Client: My starting design is a helical minibinder of 65 residues against ribose 5-phosphate isomerase B. How does it sit?

Target: MRIVIGSDHAGFPLKATIVEHIRSLGHEVHDAGSYDPNPVDFPDIAKTVTSAINEGKAARGVMVCGTGVGASIAANKVKGIRAAVCHDVHSAHQSVEHDDVNVMCIGAQIVGAWLAKDLVTAYLKAEFSTDEDFRRRVRKLAEMDEARR

Starting binder: SRAHRRLLRRLIREGVAELRAAGGTPEMIKELIDAYRDAAEWLGAEALRAIAKYILKSLVRRARQ

Predicted complex (target, then binder):
């Protein structure tokens, strides 16, 4: 898969480890910033990550911030994006399988490198269910996006 | 696309000029060009403009240290 990853300054130190791990799983990955530890505004990073997905250049995104909470909020303001904060392996897997999450958000102040790699593995291995219940619910999320013109 | 490649060339020209003016080394100029080309493979025009400003800012800060 083609994966886009972004971080603010809080997530920057963890991002390199995650990029290496994504590549080790056999995926292509683009680092959409930030590129140093200086402060940046996570909504700007979210816009870049989400645009790569909506333009068909990346299949999924990862955002790494302090907690991932603000990144998730910002990404979810973008039409076509389903973002979730995932800090346990079960929710990382189910976020894709049940909710077709296309941006996983991780907090560098919440998880260390070992758990972050496990979260990424589960997230990238998972596939959206063919069960109509989950597909119908995701379709309703898309309808909410359309209503927000 | 042709318009997308034209944008990339303009961003490189402008970014190189600014980085040189800030005291950027040949190595830093290569970093900027390589980063802009990589971003252009993954991003459309609007996102490419945004990330190019960010890459340039980061390099200019390093040049001034």
């Amino acid at each position: 898969m083609r994966i886009v990853i972004g971080s603010d300054h809080a997530g920057f130190p963890l991002k390199a480890t995650i990029v290496e791990h994504i590549r080790s799983l056999g995926h292509e990955v683009h680092d959409a910033g930030s590129y140093d530890p200086n402060p940046v505004d996570f909504p700007d990073i979210a816009k870049t990550v989400t645009s790569a997905i909506n333009e068909g250049k990346a299949a999924r995104g990862v955002m790494v911030c302090g907690t991932g909470v603000g990144a998730s909020i910002a990404a979810n303001k973008v039409k076509g994006i389903r973002a979730a904060v995932c800090h346990d392996v079960h929710s990382a897997h189910q976020s894709v399988e049940h909710d077709d999450v296309n941006v996983m958000c991780i907090g560098a102040q919440i998880v260390g490198a070992w758990l972050a790699k496990d979260l990424v593995t589960a997230y990238l291995k998972a596939e959206f269910s063919t069960d109509e219940d989950f597909r119908r619910r995701v379709r309703k999320l898309a309808e909410m996006d359309e209503a927000r013109r | 696309s042709r318009a997308h490649r034209r944008l990339l060339r303009r961003l490189i020209r402008e970014g190189v000029a600014e980085l040189r003016a800030a005291g950027g080394t040949p190595e830093m100029i290569k970093e900027l060009i390589d980063a802009y080309r990589d971003a252009a493979e993954w991003l459309g025009a609007e996102a490419l403009r945004a990330i190019a400003k960010y890459i340039l800012k980061s390099l200019v800060r390093r040049a001034r240290q």

Consultant: It has no reliable placement on the target, so its contacts are unknown. All structures and binding effects here are computed predictions, not laboratory measurements.

Client: Taking it as the parent sequence, the best so far, what does Tyr54Ile in binder helix 3 do?

Consultant: The predicted effect is neutral, so the parent stays. Ile54 lies against the target's Tyr35, but that contact brings no clear gain.

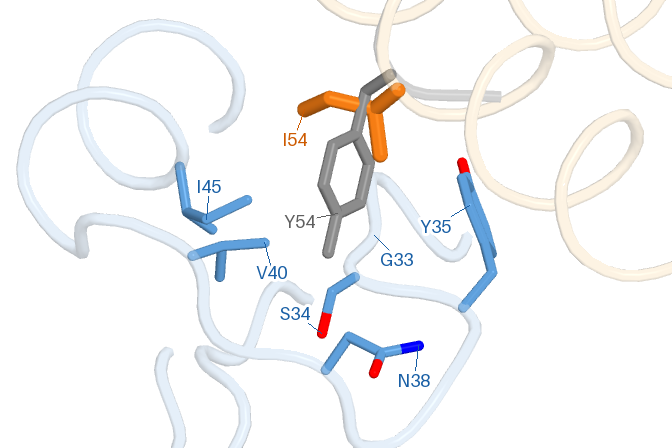
Tyr54Ile, with the old side chain gray, the new one orange and target residues, including Tyr35 and Ile45, blue. These views use one predicted model apiece and draw its polar contacts as dashes; only those that persist from model to model count as bonds in the text.

Client: What about Trp42Arg in binder helix 2?

Consultant: It is predicted to be damaging. A broad aromatic ring gives way to a flexible, charged chain, but the binder remains unplaced, so contacts cannot explain the loss.

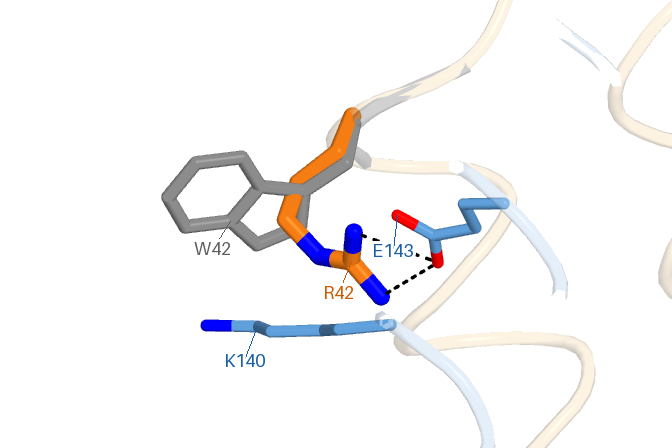
Trp42Arg near target Lys140 and Glu143, with the old binder laid onto the new pose.

Client: And Asp38Asn with Glu41Trp, in the same helix?

Consultant: The predicted effect is negative. The pair removes two negative charges and adds bulk without settling the pose; neither substitution can be blamed alone.

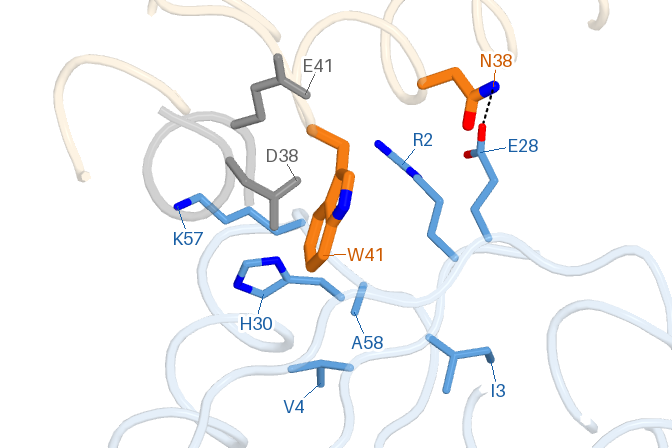
Asp38Asn and Glu41Trp, with target residues including Arg2, Glu28 and His30.

Client: Suppose Trp42Met comes with Gly44His, in the binder's adjoining loop?

Consultant: That design is predicted to be damaged by the pair, and its placement stays uncertain. Losing either the ring or glycine's backbone freedom might matter.

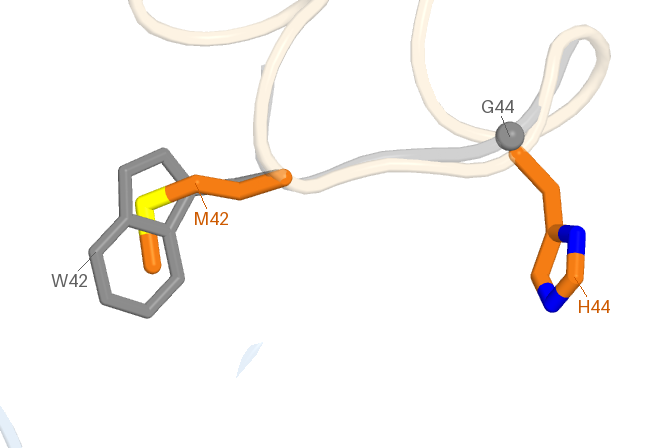
Trp42Met and Gly44His, with the old binder laid onto the new pose and no target residue close enough to draw.

Client: How does Trp42Ile fare?

Consultant: Its predicted effect is negative, with no dependable pose. Isoleucine is hydrophobic too, so that property alone seems insufficient here.

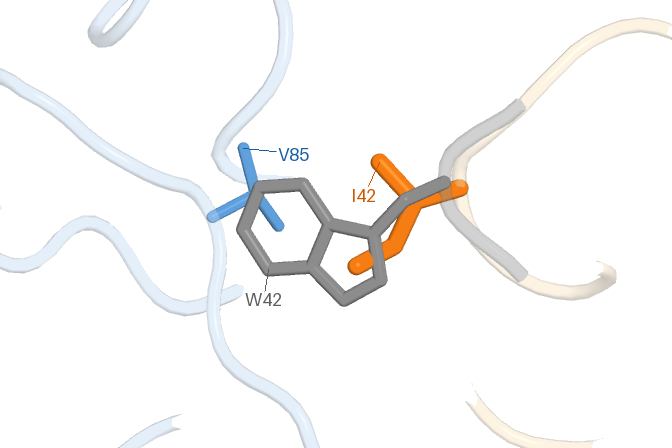
Trp42Ile near target Val85, with the old binder superimposed on the new pose.

Client: What of Ala47Thr in binder helix 3?

Consultant: It is predicted to be tolerated, but is not kept. The added hydroxyl and methyl leave the placement unresolved.

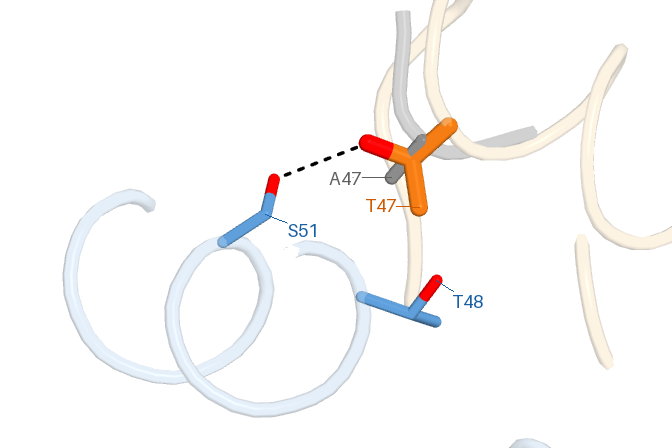
Ala47Thr with target Thr48 and Ser51.

Client: And Trp42Tyr?

Consultant: This substitution is predicted to be damaging. There are no trustworthy contacts to interpret, though a smaller aromatic ring apparently cannot replace tryptophan's.

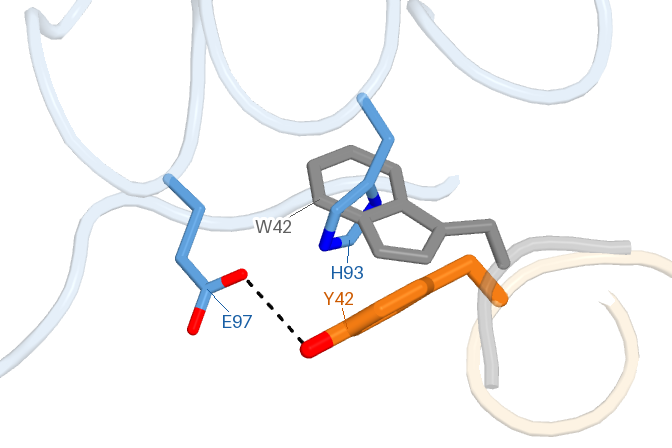
Trp42Tyr near target His93 and Glu97, with the old binder overlaid on the new pose.

Client: What happens with Ile55Ser in binder helix 3?

Consultant: The predicted effect is neutral, and the parent stands. Trading a hydrophobic side chain for a small polar one still leaves the binder without a clear site.

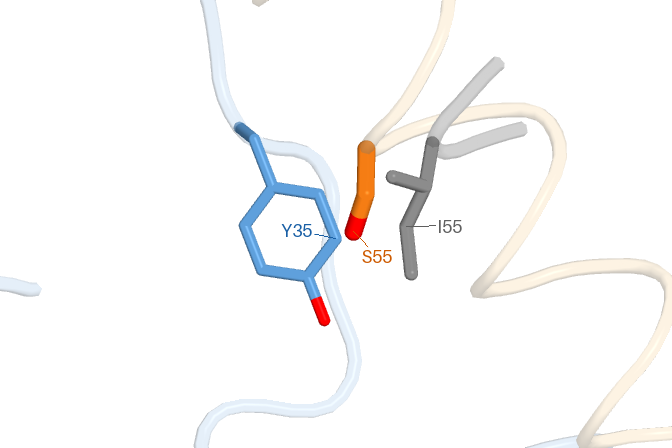
Ile55Ser with target Tyr35.

Client: How about Trp42Asn?

Consultant: The predicted effect is negative, and the pose remains doubtful. Like the other replacements, this small amide lacks tryptophan's broad surface, which may be the common cause.

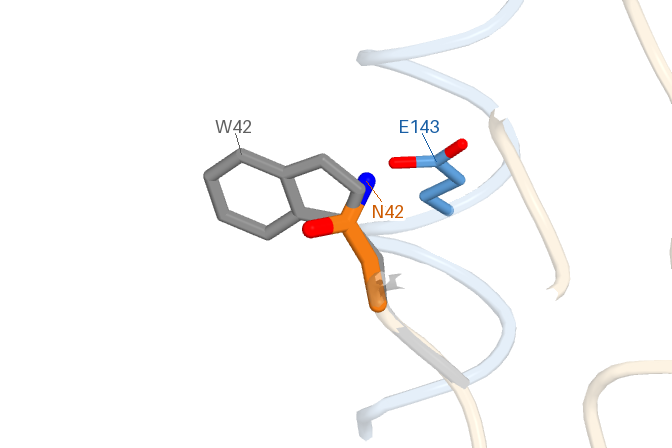
Trp42Asn near target Glu143, with the old binder laid onto the new pose.

Client: What does Tyr54Arg do in helix 3?

Consultant: It is predicted to be strongly advantageous, and this design becomes the parent sequence. Arg54 hydrogen-bonds to the target's Thr48 and the backbone of Ala32 and Asp44, while resting against Tyr35 and Ile45. Its long reach and several hydrogen-bond donors probably anchor the binder in a way tyrosine and isoleucine do not.

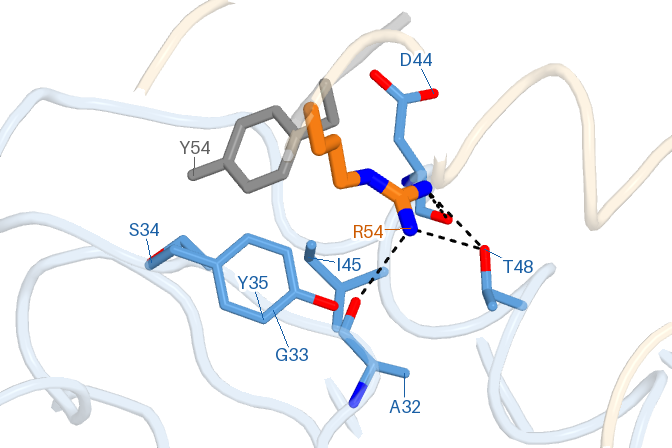
Tyr54Arg, with target residues including Ala32, Tyr35, Asp44, Ile45 and Thr48.

Client: Ala39 in binder helix 2 just grazes the target's His30. What about Ala39Tyr?

Consultant: The predicted effect is strongly negative. The binder loses its defined placement, perhaps because a large ring does not fit where a methyl group does.

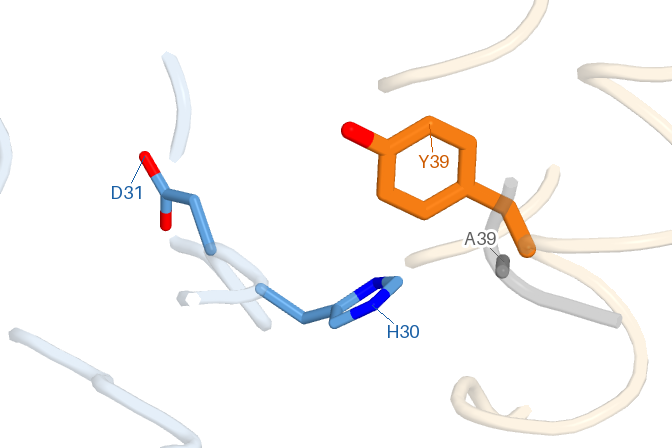
Ala39Tyr with target His30 and Asp31.

Client: Binder Arg54 holds those hydrogen bonds, and neighbouring Ile55 leans on target Tyr35. What if Arg54Leu and Ile55Lys come together?

Consultant: The pair is predicted to be advantageous, and both enter the parent sequence. Leu54 gives up the hydrogen bonds and sits against target Ser34 and Tyr35. Lys55 keeps the Tyr35 contact, and binder Ile51 now meets target Thr48. Leucine and lysine's hydrocarbon stretch may cover the tyrosine ring well, though their separate contributions are unknown.

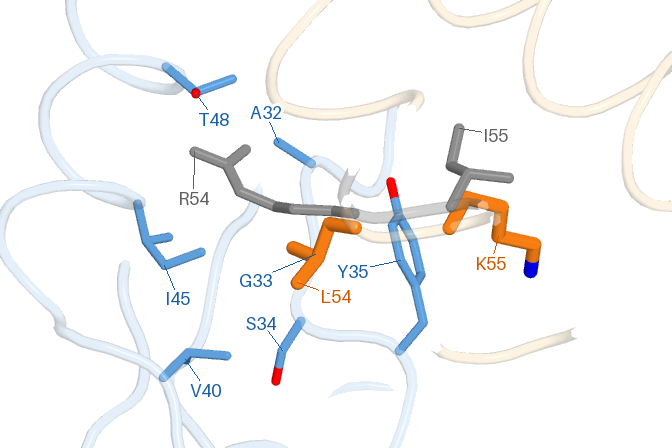
Arg54Leu and Ile55Lys, with target residues including Ser34, Tyr35 and Thr48.

Client: Binder Trp42 now nestles against target Arg2, Ile3, Glu28, Val29, His30 and Ala58. Ser58, in binder helix 3, touches target Asp36 and hydrogen-bonds to it and to the Tyr35 backbone. What do Trp42Ala and Ser58Asn do?

Consultant: Together they are predicted to be severely damaging. Ala42 reaches only target His30, and Asn58 retains only the Asp36 hydrogen bond. The pose shifts: binder Asp38 loses its bond to His30, and binder Leu43 moves from target Thr48 to His30. Target Glu55 bonds to the binder backbone at Ala45 and Glu46 instead of Gly44. Removing the ring that spans the target's strands is a plausible cause, but Ser58Asn may contribute.

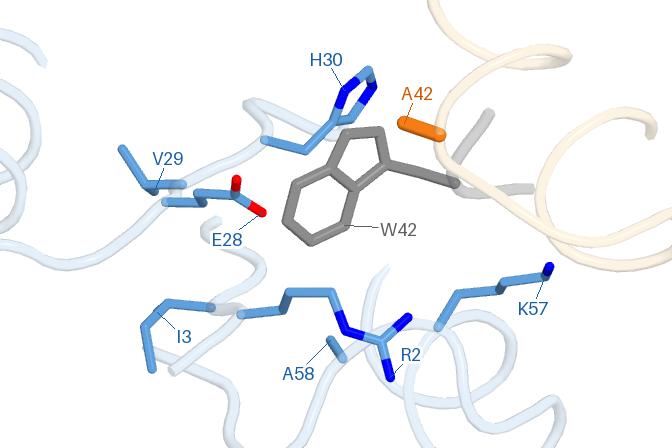
Trp42Ala, with target residues including Arg2, Ile3, Glu28, Val29 and His30.

Client: Ile51 in binder helix 3 contacts target Ala32, Tyr35 and Thr48. How does Ile51Asn fare?

Consultant: The predicted effect is positive, and it joins the parent sequence. Asn51 hydrogen-bonds to the target's Ala32 backbone and to Tyr35. Its short amide probably satisfies polar groups on this loop that isoleucine can only cover.

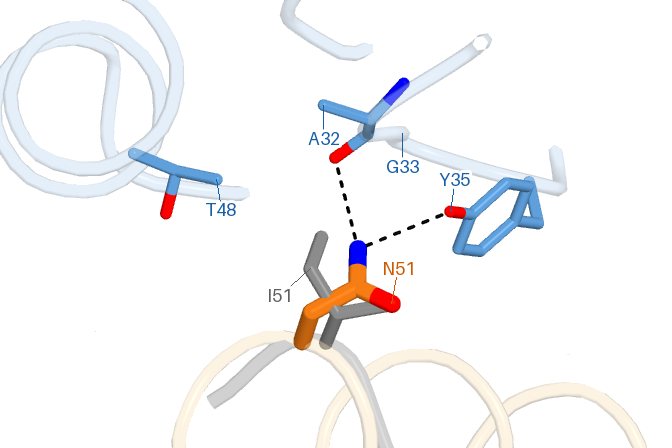
Ile51Asn with target Ala32, Gly33, Tyr35 and Thr48.

Client: With Asn51 bonded to that target loop, what does Asn51Arg do?

Consultant: It is predicted to be highly damaging. Arg51 keeps the backbone bond to target Ala32 and lies against Ala32 and Tyr35, but the Tyr35 hydrogen bond is gone. Isoleucine lacks that bond too, so arginine's length or charge may add to the cost.

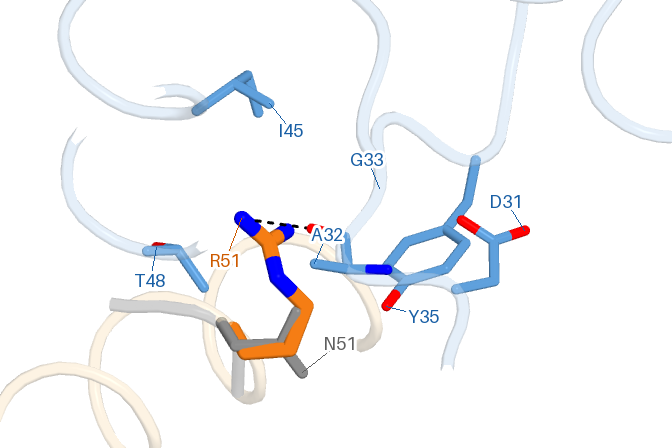
Asn51Arg, with target residues including Asp31, Ala32 and Tyr35.

Client: Further along helix 3, binder Arg61 forms a salt bridge with target Asp36 and touches Asn38. What about Arg61Glu with Asn51Ala, at the position bonded to target Ala32 and Tyr35?

Consultant: Here the predicted effect is negative. Ala51 loses both hydrogen bonds and only brushes Tyr35. Glu61 hydrogen-bonds to target Asn38 but puts a negative charge beside Asp36. Lost bonds, repulsion or both could be responsible.

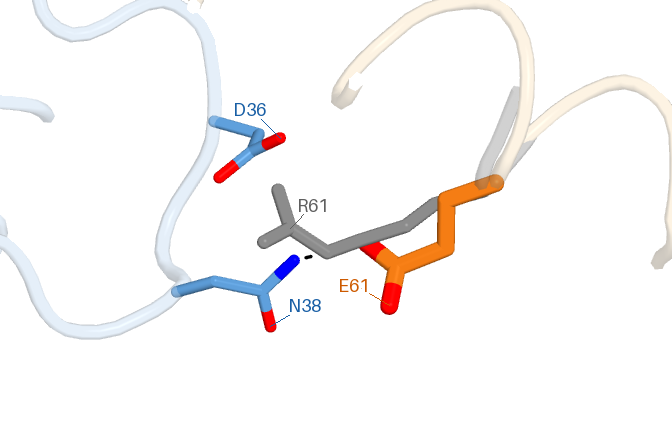
Arg61Glu with target Asp36 and Asn38.

Client: Binder Ala39 still lightly touches target His30, and Trp42 covers the patch around it. What happens with Ala39Tyr plus Trp42Val?

Consultant: The combination has a strongly negative predicted effect. Tyr39 contacts target His30 and Tyr35, hydrogen-bonding to the latter, while Val42 retains only His30. The binder shifts, with the same changes around its Asp38, Leu43 and Gly44 as in the Trp42Ala design. The new tyrosine contacts apparently cannot make up for the lost tryptophan, and Ala39Tyr may itself hurt, as it does alone in an earlier parent.

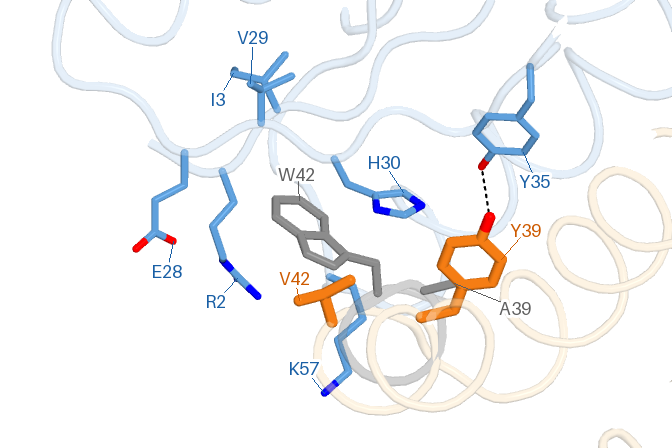
Ala39Tyr and Trp42Val, with target residues including Glu28, His30 and Tyr35.

Client: Which design ranks best overall?

Consultant: The one carrying Ile51Asn, Tyr54Leu and Ile55Lys. It ranks far above the start and has a confidently predicted interface.

Its sequence is: SRAHRRLLRRLIREGVAELRAAGGTPEMIKELIDAYRDAAEWLGAEALRANAKLKLKSLVRRARQ

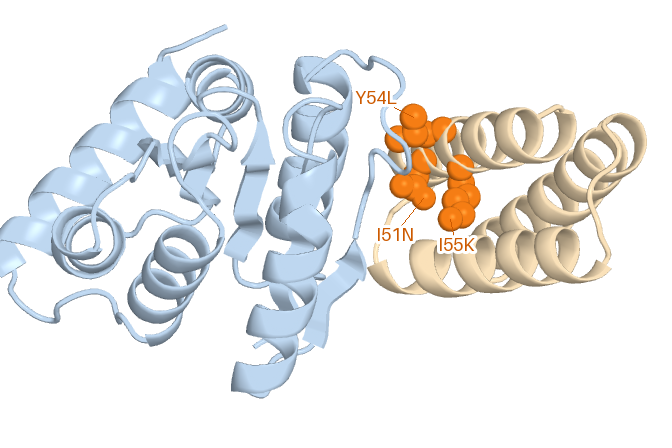
The final complex, with the target pale blue, the binder pale orange and side chains that differ from the start as orange spheres.

Client: So what does this target want from a binder?

Consultant: The predictions favor tryptophan at binder position 42, spread across the target strands bearing Arg2, Ile3 and Glu28 to His30, with small alanine nearby at 39. Along the target loop from Ala32 to Asn38, they favor a short hydrogen-bonding amide at binder position 51, and leucine at 54 paired with lysine at 55 against target Tyr35. Binder Ser58 and Arg61 offer target Asp36 a hydrogen bond and a positive charge, though neither is varied alone.

In support, binder Asp38 bonds to target His30, binder Leu43 and Ala47 rest on target Thr48, and the binder's Gly44 backbone bonds to target Glu55.

The predictions argue against replacing Trp42, a bulky ring at 39, arginine at 51 and, less certainly, a negative charge at 61.